The starting design is a 70-residue helical minibinder that lays its second and third helices against its target, a clostridial NADH:ubiquinone oxidoreductase 30kDa subunit domain-containing protein.

Target sequence: MMENIVEMPKEQLIGTVQKMMSEGYRFVTATCVDNGNETLDVIYHFDKEYELINYRLTVGKDEEIPSISKIYFGAFLVENEMKELFGLKITDIVIDYGGHLLLSDDELDAPMAKRQIVIEKKGEKQNA

Starting binder: MIKLFLKLRRRMKKLFAQKPADSPFVLAFTDEFEETLILLLNSNGKHTSFFQKQAKRYERRLDKVEKALQ

Computed backbone of the complex, before any changes:
């Protein structure tokens, strides 16, 4: 079980993340958990001086949440990953691969890019 | 756990040597990884579950990168 988890309503997400930035926190990463009841948890992990603080957001699988990537640019990576693996609906990601983070038409894939897209779904609630 | 992360770091650097150094994907992946490793080194054994999950996540990401390069 993760320590120091604060529950956060969706409406407070952007304000909370802006406050974290202004107070000098690092954004570490985010974790998505499929609760198995048509809801997803998204946990945003921050630290300051190596002390983790975590904010949990619970949303329905079809519910849209705003991206935090305009505040913490590097969050675009994990946000794209969560869209791909969990179908999480995140809007306005600064760099959006459309659910194909590692299979995008980006030049990083590209020299031999006639591959068929293989739909892979991770089985399960592995804690990421 | 530290040894596992150091092995993952070496693998990450080897795979990303095949990609443009200024790629936003490469930079963001590398930054997240390095920040997580720094946190591990300074956690004094705390948060083991978080780091175990991150190690599995990084391994899966690297597997996908390697597959895409082939």
């Amino acid at each position: 079980m993760m320590e120091n988890i604060v529950e956060m309503p969706k409406e407070q997400l952007i304000g909370t993340v802006q406050k974290m930035m202004s107070e000098g926190y690092r954004f570490v990463t985010a974790t998505c958990v499929d609760n198995g009841n048509e809801t997803l948890d998204v946990i945003y992990h921050f630290d300051k001086e190596y002390e983790l603080i975590n904010y949990r957001l619970t949303v329905g699988k079809d519910e849209e949440i705003p991206s935090i990537s305009k505040i913490y640019f590097g969050a675009f990576l994990v946000e794209n990953e969560m869209k791909e693996l969990f179908g999480l609906k995140i809007t306005d990601i600064v760099i959006d691969y459309g659910g194909h983070l590692l299979l995008s038409d980006d030049e990083l894939d590209a020299p031999m890019a006639k591959r068929q897209i293989v739909i892979e779904k991770k089985g399960e609630k592995q804690n990421a | 756990m530290i040894k596992l992360f150091l092995k993952l770091r070496r693998r990450m650097k080897k795979l990303f040597a095949q990609k443009p150094a200024d790629s936003p994907f490469v930079l963001a992946f590398t930054d997240e990884f390095e920040e997580t490793l720094i946190l591990l080194l300074n956690s004094n054994g705390k948060h083991t579950s978080f780091f175990q999950k991150q190690a599995k996540r990084y391994e899966r990401r690297l597997d996908k990168v390697e597959k895409a390069l082939q």

Binder F25 rests on the target's L77, L101, L102 and L108, while binder L39 and F50 cover its strands. Binder E32 and R57 both hydrogen-bond to target T29. All structures here, and all verdicts on binding, come from computation rather than experiment. Mutations are always in the binder, and each mutant is compared with the baseline, the best design so far.

Problem: E32 hydrogen-bonds to target T29, and F50 lies against target T29 and H45. What do E32Y and F50L do?

Solution: The predicted effect is strongly negative. The mutant has no reliable placement on the target. Disturbing both partners of target T29 may be responsible, though their effects cannot be separated.

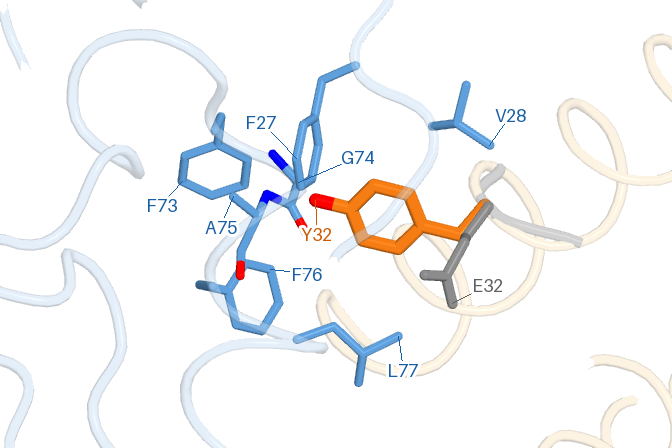
E32Y near target V28, F76 and L77, with the old side chain gray, the new one orange and target residues blue. Dashes in these pictures mark polar contacts in a single prediction; the discussion ignores those that don't recur across predictions.

Problem: K53 has no regular partner, while R57 hydrogen-bonds to target T29 and the A30 backbone and forms a salt bridge with target E81. How do K53R and R57L fare?

Solution: Predicted affinity falls. The binder shifts, with R53 against target T31 and L57 against target E81. Leucine cannot make arginine's polar bonds, which probably explains the loss.

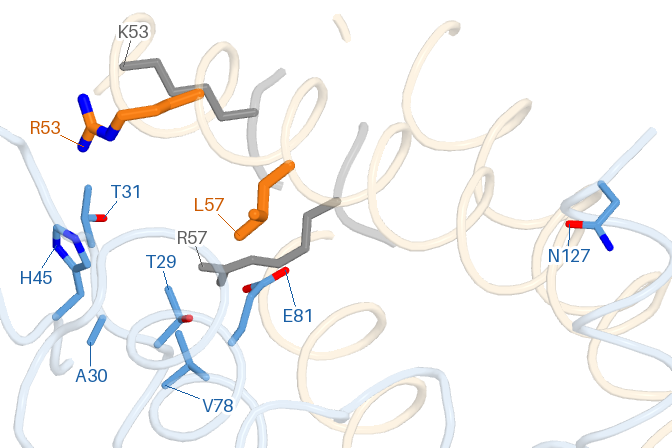
R57L and K53R beside target T29, A30, T31 and E81.

Problem: F25 sits among target leucines, and R57 links target T29, A30 and E81. What follows from F25R with R57A?

Solution: This mutant is predicted to bind far worse, and its position is uncertain. It likely suffers both from a charge on a hydrophobic patch and from losing the bonds of R57.

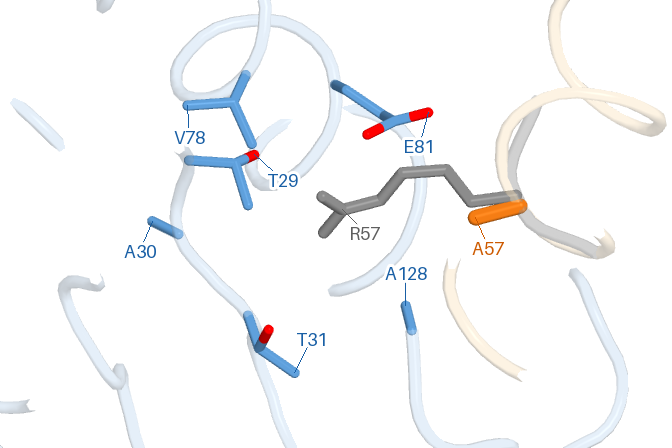
R57A with target T29, A30 and E81.

Problem: F29 only grazes target L77, and E32 bonds to target T29. What happens with F29D and E32D?

Solution: The pair comes out far behind in the prediction, with no dependable pose. The shorter D32 may not reach target T29, and D29 would put a charge near a leucine.

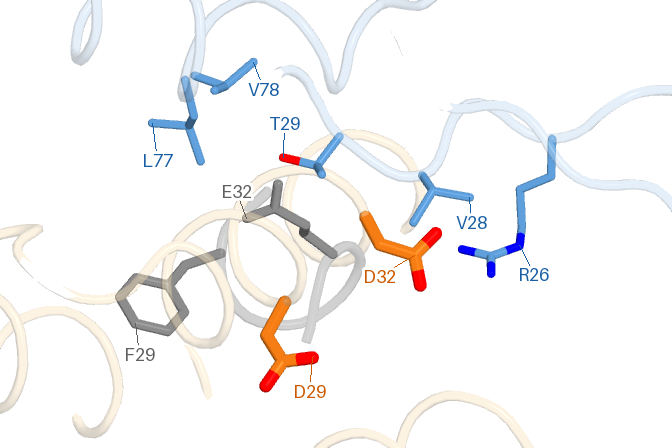
E32D and F29D near target V28, T29 and L77.

Problem: K19, in a loop, touches target L108, while K53 in the third helix has no lasting contact. How do K19M and K53T compare?

Solution: Predicted affinity rises, and this mutant becomes the baseline. The binder shifts and M19 meets target I119, while T53 stays unengaged. Binder Q18 gains a backbone hydrogen bond with target K122, and binder P20 and A68 reach target E120 and I119, respectively. Methionine plausibly suits a nonpolar neighbour, but neither mutation is tested alone.

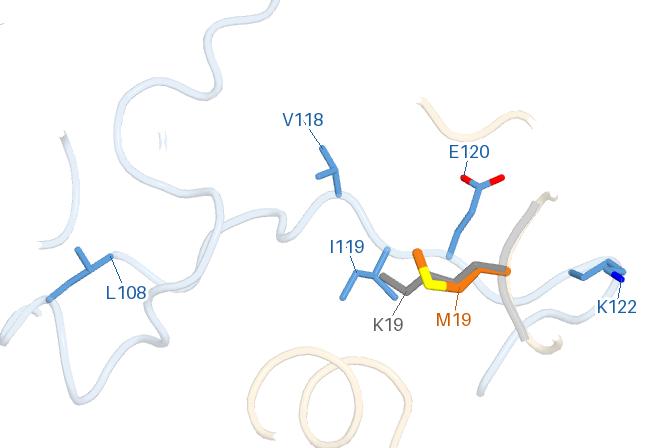
K19M with target L108, I119 and K122.

Problem: L39 nestles among target V28, D47, Y50 and L52, and V65 brushes target I119. What comes of L39P and V65T?

Solution: They are predicted to be severely damaging, and no convincing complex emerges. Proline probably distorts the second helix while removing a well-packed side chain.

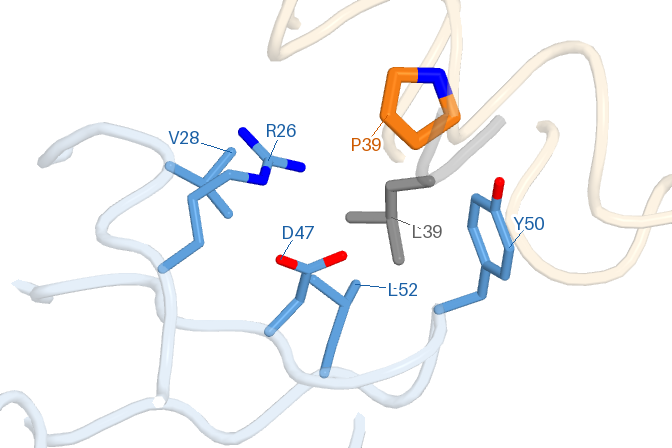
L39P among target V28, D47, Y50 and L52.

Problem: P24 contacts target F76 and I95, and A68 contacts target I119. What do P24T and A68L change?

Solution: The mutant comes out behind in the prediction. T24 retains only target F76, and L68 moves to target L102 and L103. The shifted binder gains hydrogen bonds to target E107, but its residues 18 to 20 lose their contacts, apparently a poor trade.

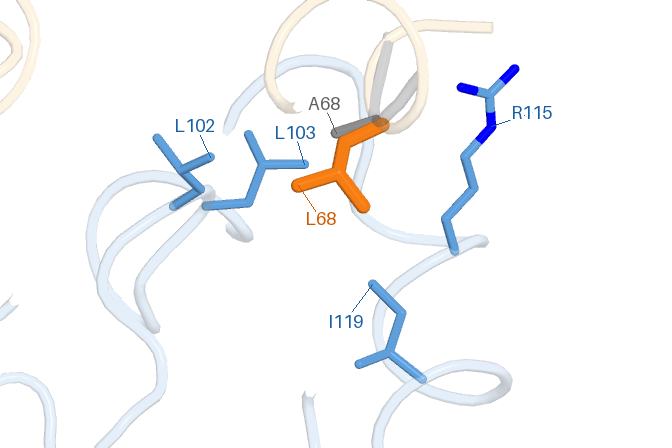
A68L near target L102, L103 and I119.

Problem: F29 now leans on target L77, and the loop residue H47 on target L52. How does F29Y with H47I turn out?

Solution: Predicted affinity falls sharply. With no trustworthy pose, contacts cannot show why. The added hydroxyl may sit badly beside target L77, or branched isoleucine may fit the loop poorly.

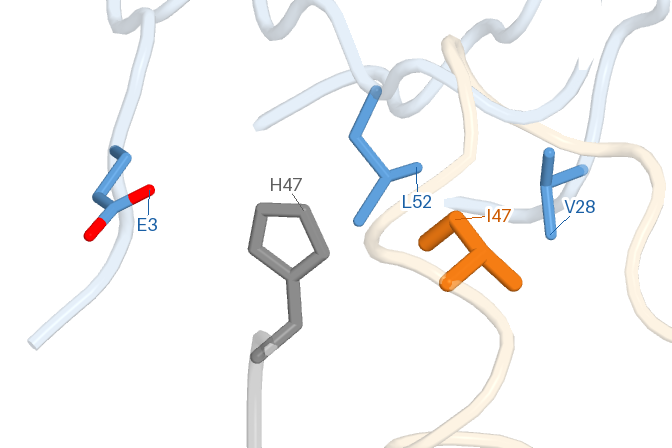
H47I beside target E3, V28 and L52.

Problem: E32 bonds to target T29, and L39 fills the space by target V28 and L52. What is the effect of E32A and L39W?

Solution: Much worse binding is predicted, and the binder cannot be placed with confidence. Alanine gives up the side-chain hydrogen bond, and tryptophan may be too bulky for its site.

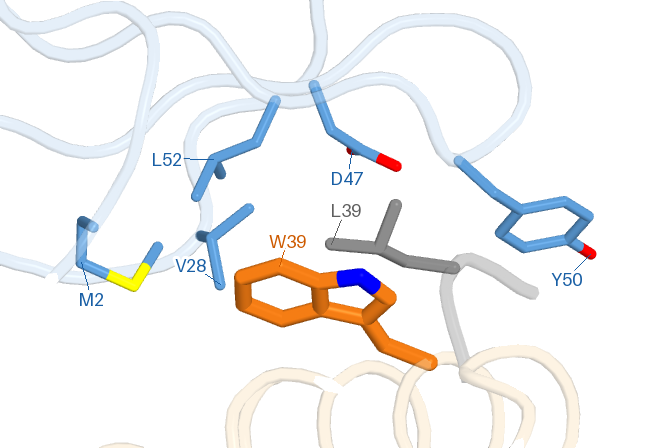
L39W with target V28, D47, Y50 and L52.

Problem: N42 touches target Y50, while L69 touches target I119 and K121 and bonds to the latter through its backbone. What about N42F and L69Y?

Solution: The predicted effect is negative. F42 stays on target Y50, but Y69 finds no stable partner, and binder residues 18 to 20 lose their contacts as the pose shifts. Letting go of the stretch around target I119 is a likely cause.

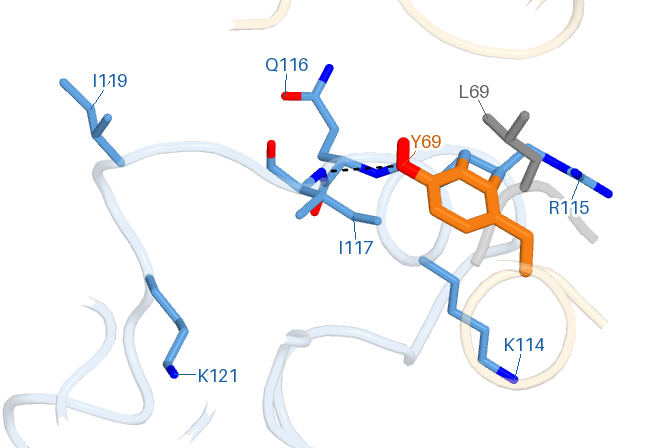
L69Y near target I117, I119 and K121.

Problem: F25 lies on target L77, L101 and V118, and L39 on target V28, D47, Y50 and L52. Where do F25I and L39Y leave the design?

Solution: It comes out far behind in the prediction. Y39 keeps its neighbours and adds a hydrogen bond to target D47, but I25 merely skims target F76 and Y97. Binder R61 and K64 gain contacts while H47 and L69 lose some. Losing the phenylalanine's packing may outweigh the gains.

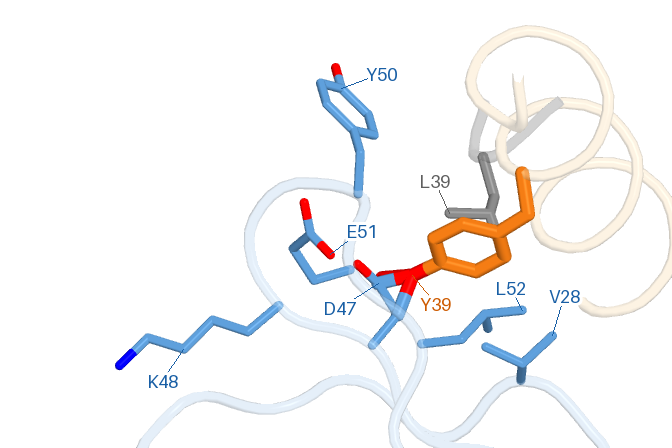
L39Y among target V28, D47, Y50 and L52.

Problem: I38 in the second helix rests against target Y50, and H47 against target L52. What do I38D and H47Y bring?

Solution: The pair is predicted to be advantageous and joins the baseline. Both residues keep their packing partners. D38 also hydrogen-bonds to target Y50 and replaces binder E35 in a salt bridge with target R26. Y47 hydrogen-bonds to target E51 and the L52 backbone, and binder K46 pairs with target E51. Adding polar bonds without sacrificing packing probably helps, though each mutation's share is unknown.

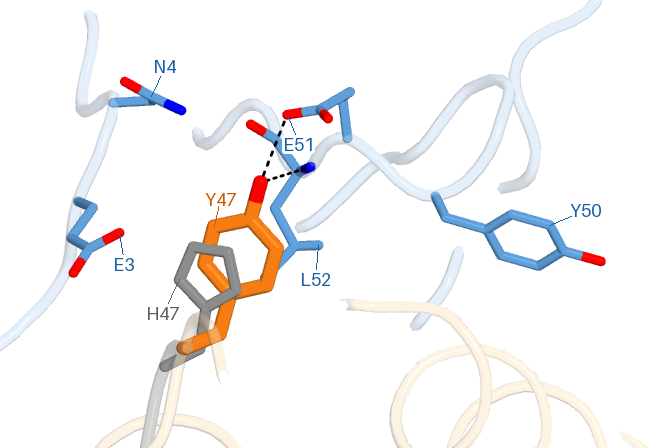
H47Y beside target Y50, E51 and L52.

Problem: Q18 has no persistent contact in this baseline, while R57 still holds target T29, A30 and E81. How do Q18I and R57P perform?

Solution: Predicted affinity drops steeply. The binder moves, and neither new residue engages the target. Proline removes the arginine's bonds and probably disrupts the third helix too.

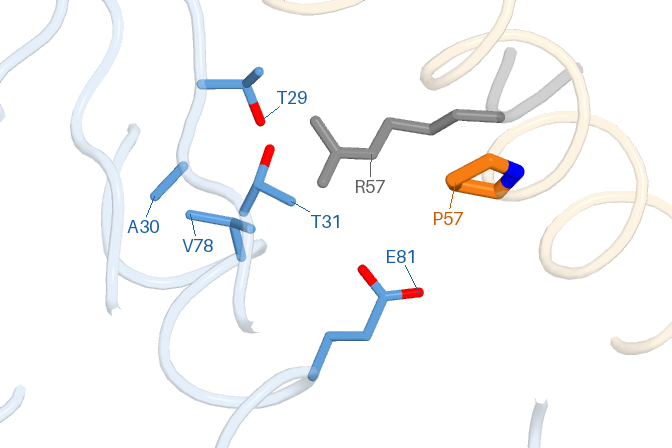
R57P near target T29, A30 and E81.

Problem: D31 has no consistent partner, and K46 forms a salt bridge with target E51. What results from D31E and K46R?

Solution: They are predicted to be tolerated, with little change, so the baseline stands. E31 remains free, while R46 keeps the salt bridge and adds a hydrogen bond to the backbone of target Y50. Either positive side chain seems adequate here.

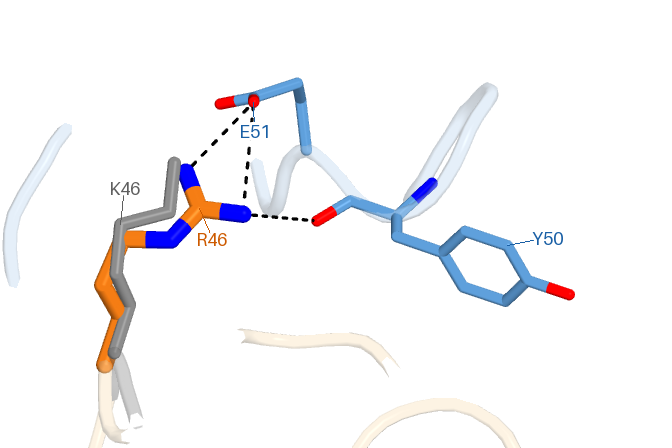
K46R with target Y50 and E51.

Problem: F29 contacts target L77, and R57 bonds to target T29, A30 and E81. What happens with F29E and R57S?

Solution: A large negative effect is predicted. E29 still touches target L77, but S57 hardly reaches target E81. Serine is likely too short, and glutamate a poor match for leucine.

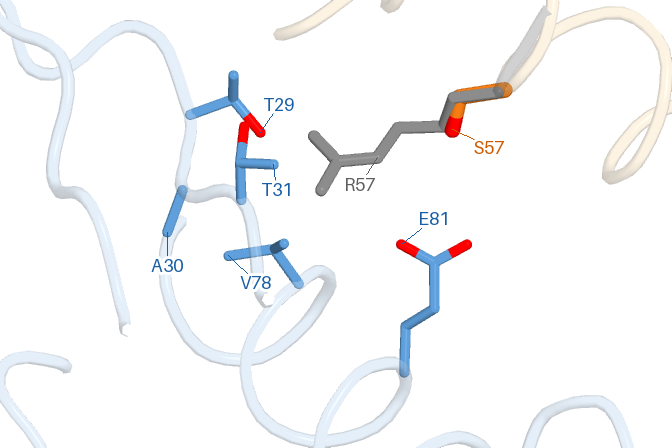
R57S beside target T29, A30 and E81.

Problem: K46 pairs with target E51, and R57 with target E81, T29 and A30. What does the exchange K46R and R57K do?

Solution: Predicted binding is about level, and the baseline is kept. R46 again bonds to target Y50 and E51. K57 hydrogen-bonds to target T29 and lies against E81, without the salt bridge or backbone bond. A long, positive side chain appears to preserve enough of arginine's role.

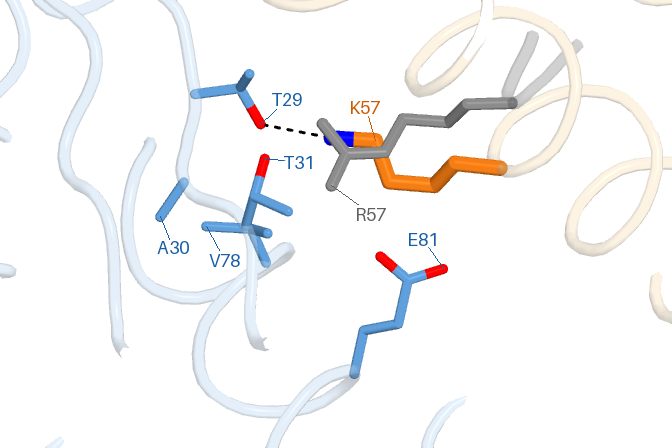
R57K with target T29, A30, T31 and E81.

Problem: L6 in the first helix makes no sustained contact, whereas R57 spans target T29, A30 and E81. How does L6R with R57K fare?

Solution: The predicted effect is roughly neutral, leaving the baseline in place. R6 stays out of the interface, and K57 again meets target T29 and E81. This suggests that lysine serves at position 57 without help from K46R.

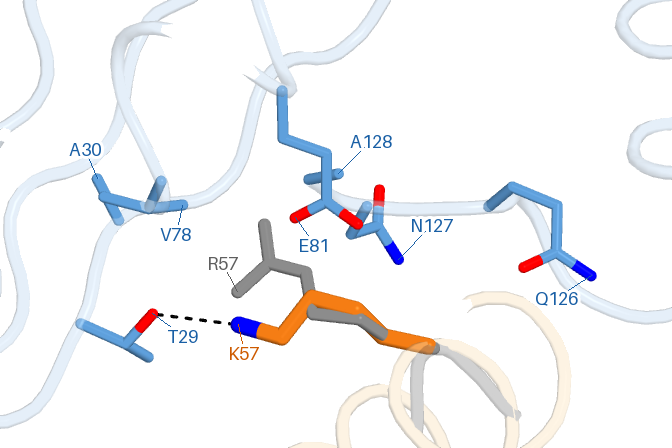
R57K near target T29, V78 and E81.

Problem: Q54 lightly touches target T29 and T31, and K67 has no settled partner. What do Q54Y and K67Y do in the third helix?

Solution: The mutant is predicted to bind worse. Y54 settles against target T29 and Y67 stays unengaged, while binder P24 loses target I95 and binder F25 loses target L77. The added bulk may loosen that hydrophobic patch indirectly.

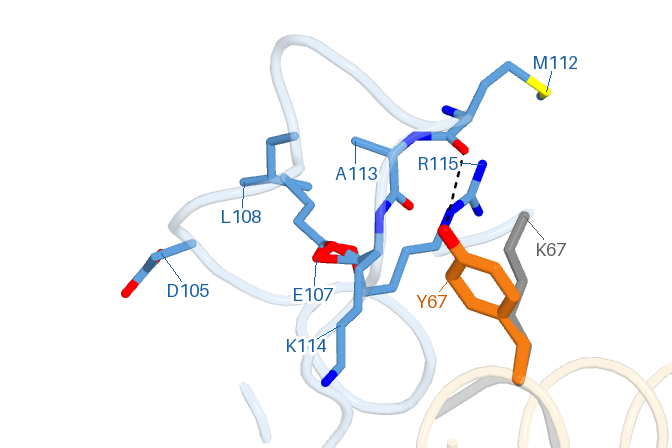
K67Y near target E107, L108 and M112.

The best design overall carries K19M, I38D, H47Y and K53T, and is predicted to bind far better than the start. Its interface is modelled with confidence, although the contact between M19 and target I119 is no longer prominent.

Final binder: MIKLFLKLRRRMKKLFAQMPADSPFVLAFTDEFEETLDLLLNSNGKYTSFFQTQAKRYERRLDKVEKALQ

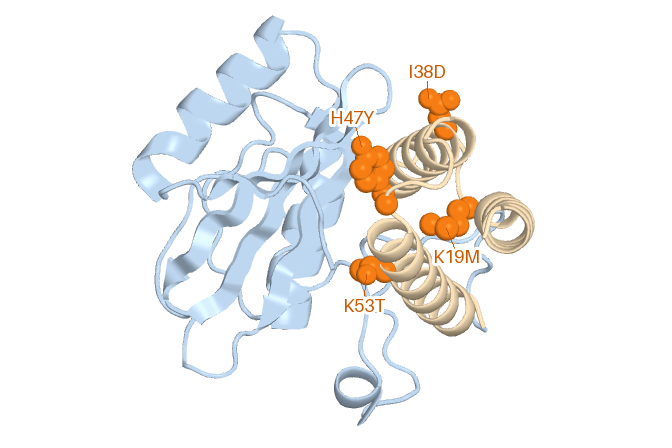
The whole final complex, with the target pale blue, the binder pale orange and side chains that differ from the start as orange spheres.

For this target, the predictions favor hydrophobic packing combined with well-placed polar bonds. Binder F25, supported by P24, A28 and F29, covers the nonpolar surface around target L77, while binder L39 and F50 cover the strands. Target T29 is best served by glutamate at binder position 32 and a long, positive arginine or lysine at 57, with binder R61 pairing with target E81. Around target R26, Y50 and E51, the favored combination is aspartate at 38, tyrosine at 47 and either lysine or arginine at 46.

The predictions disfavor proline at helical positions 39 and 57, large aromatics at 39, uncharged residues at 57, and the replacements tried for F25, F29 and E32. Since mutations come in pairs, these preferences for single positions remain inferences.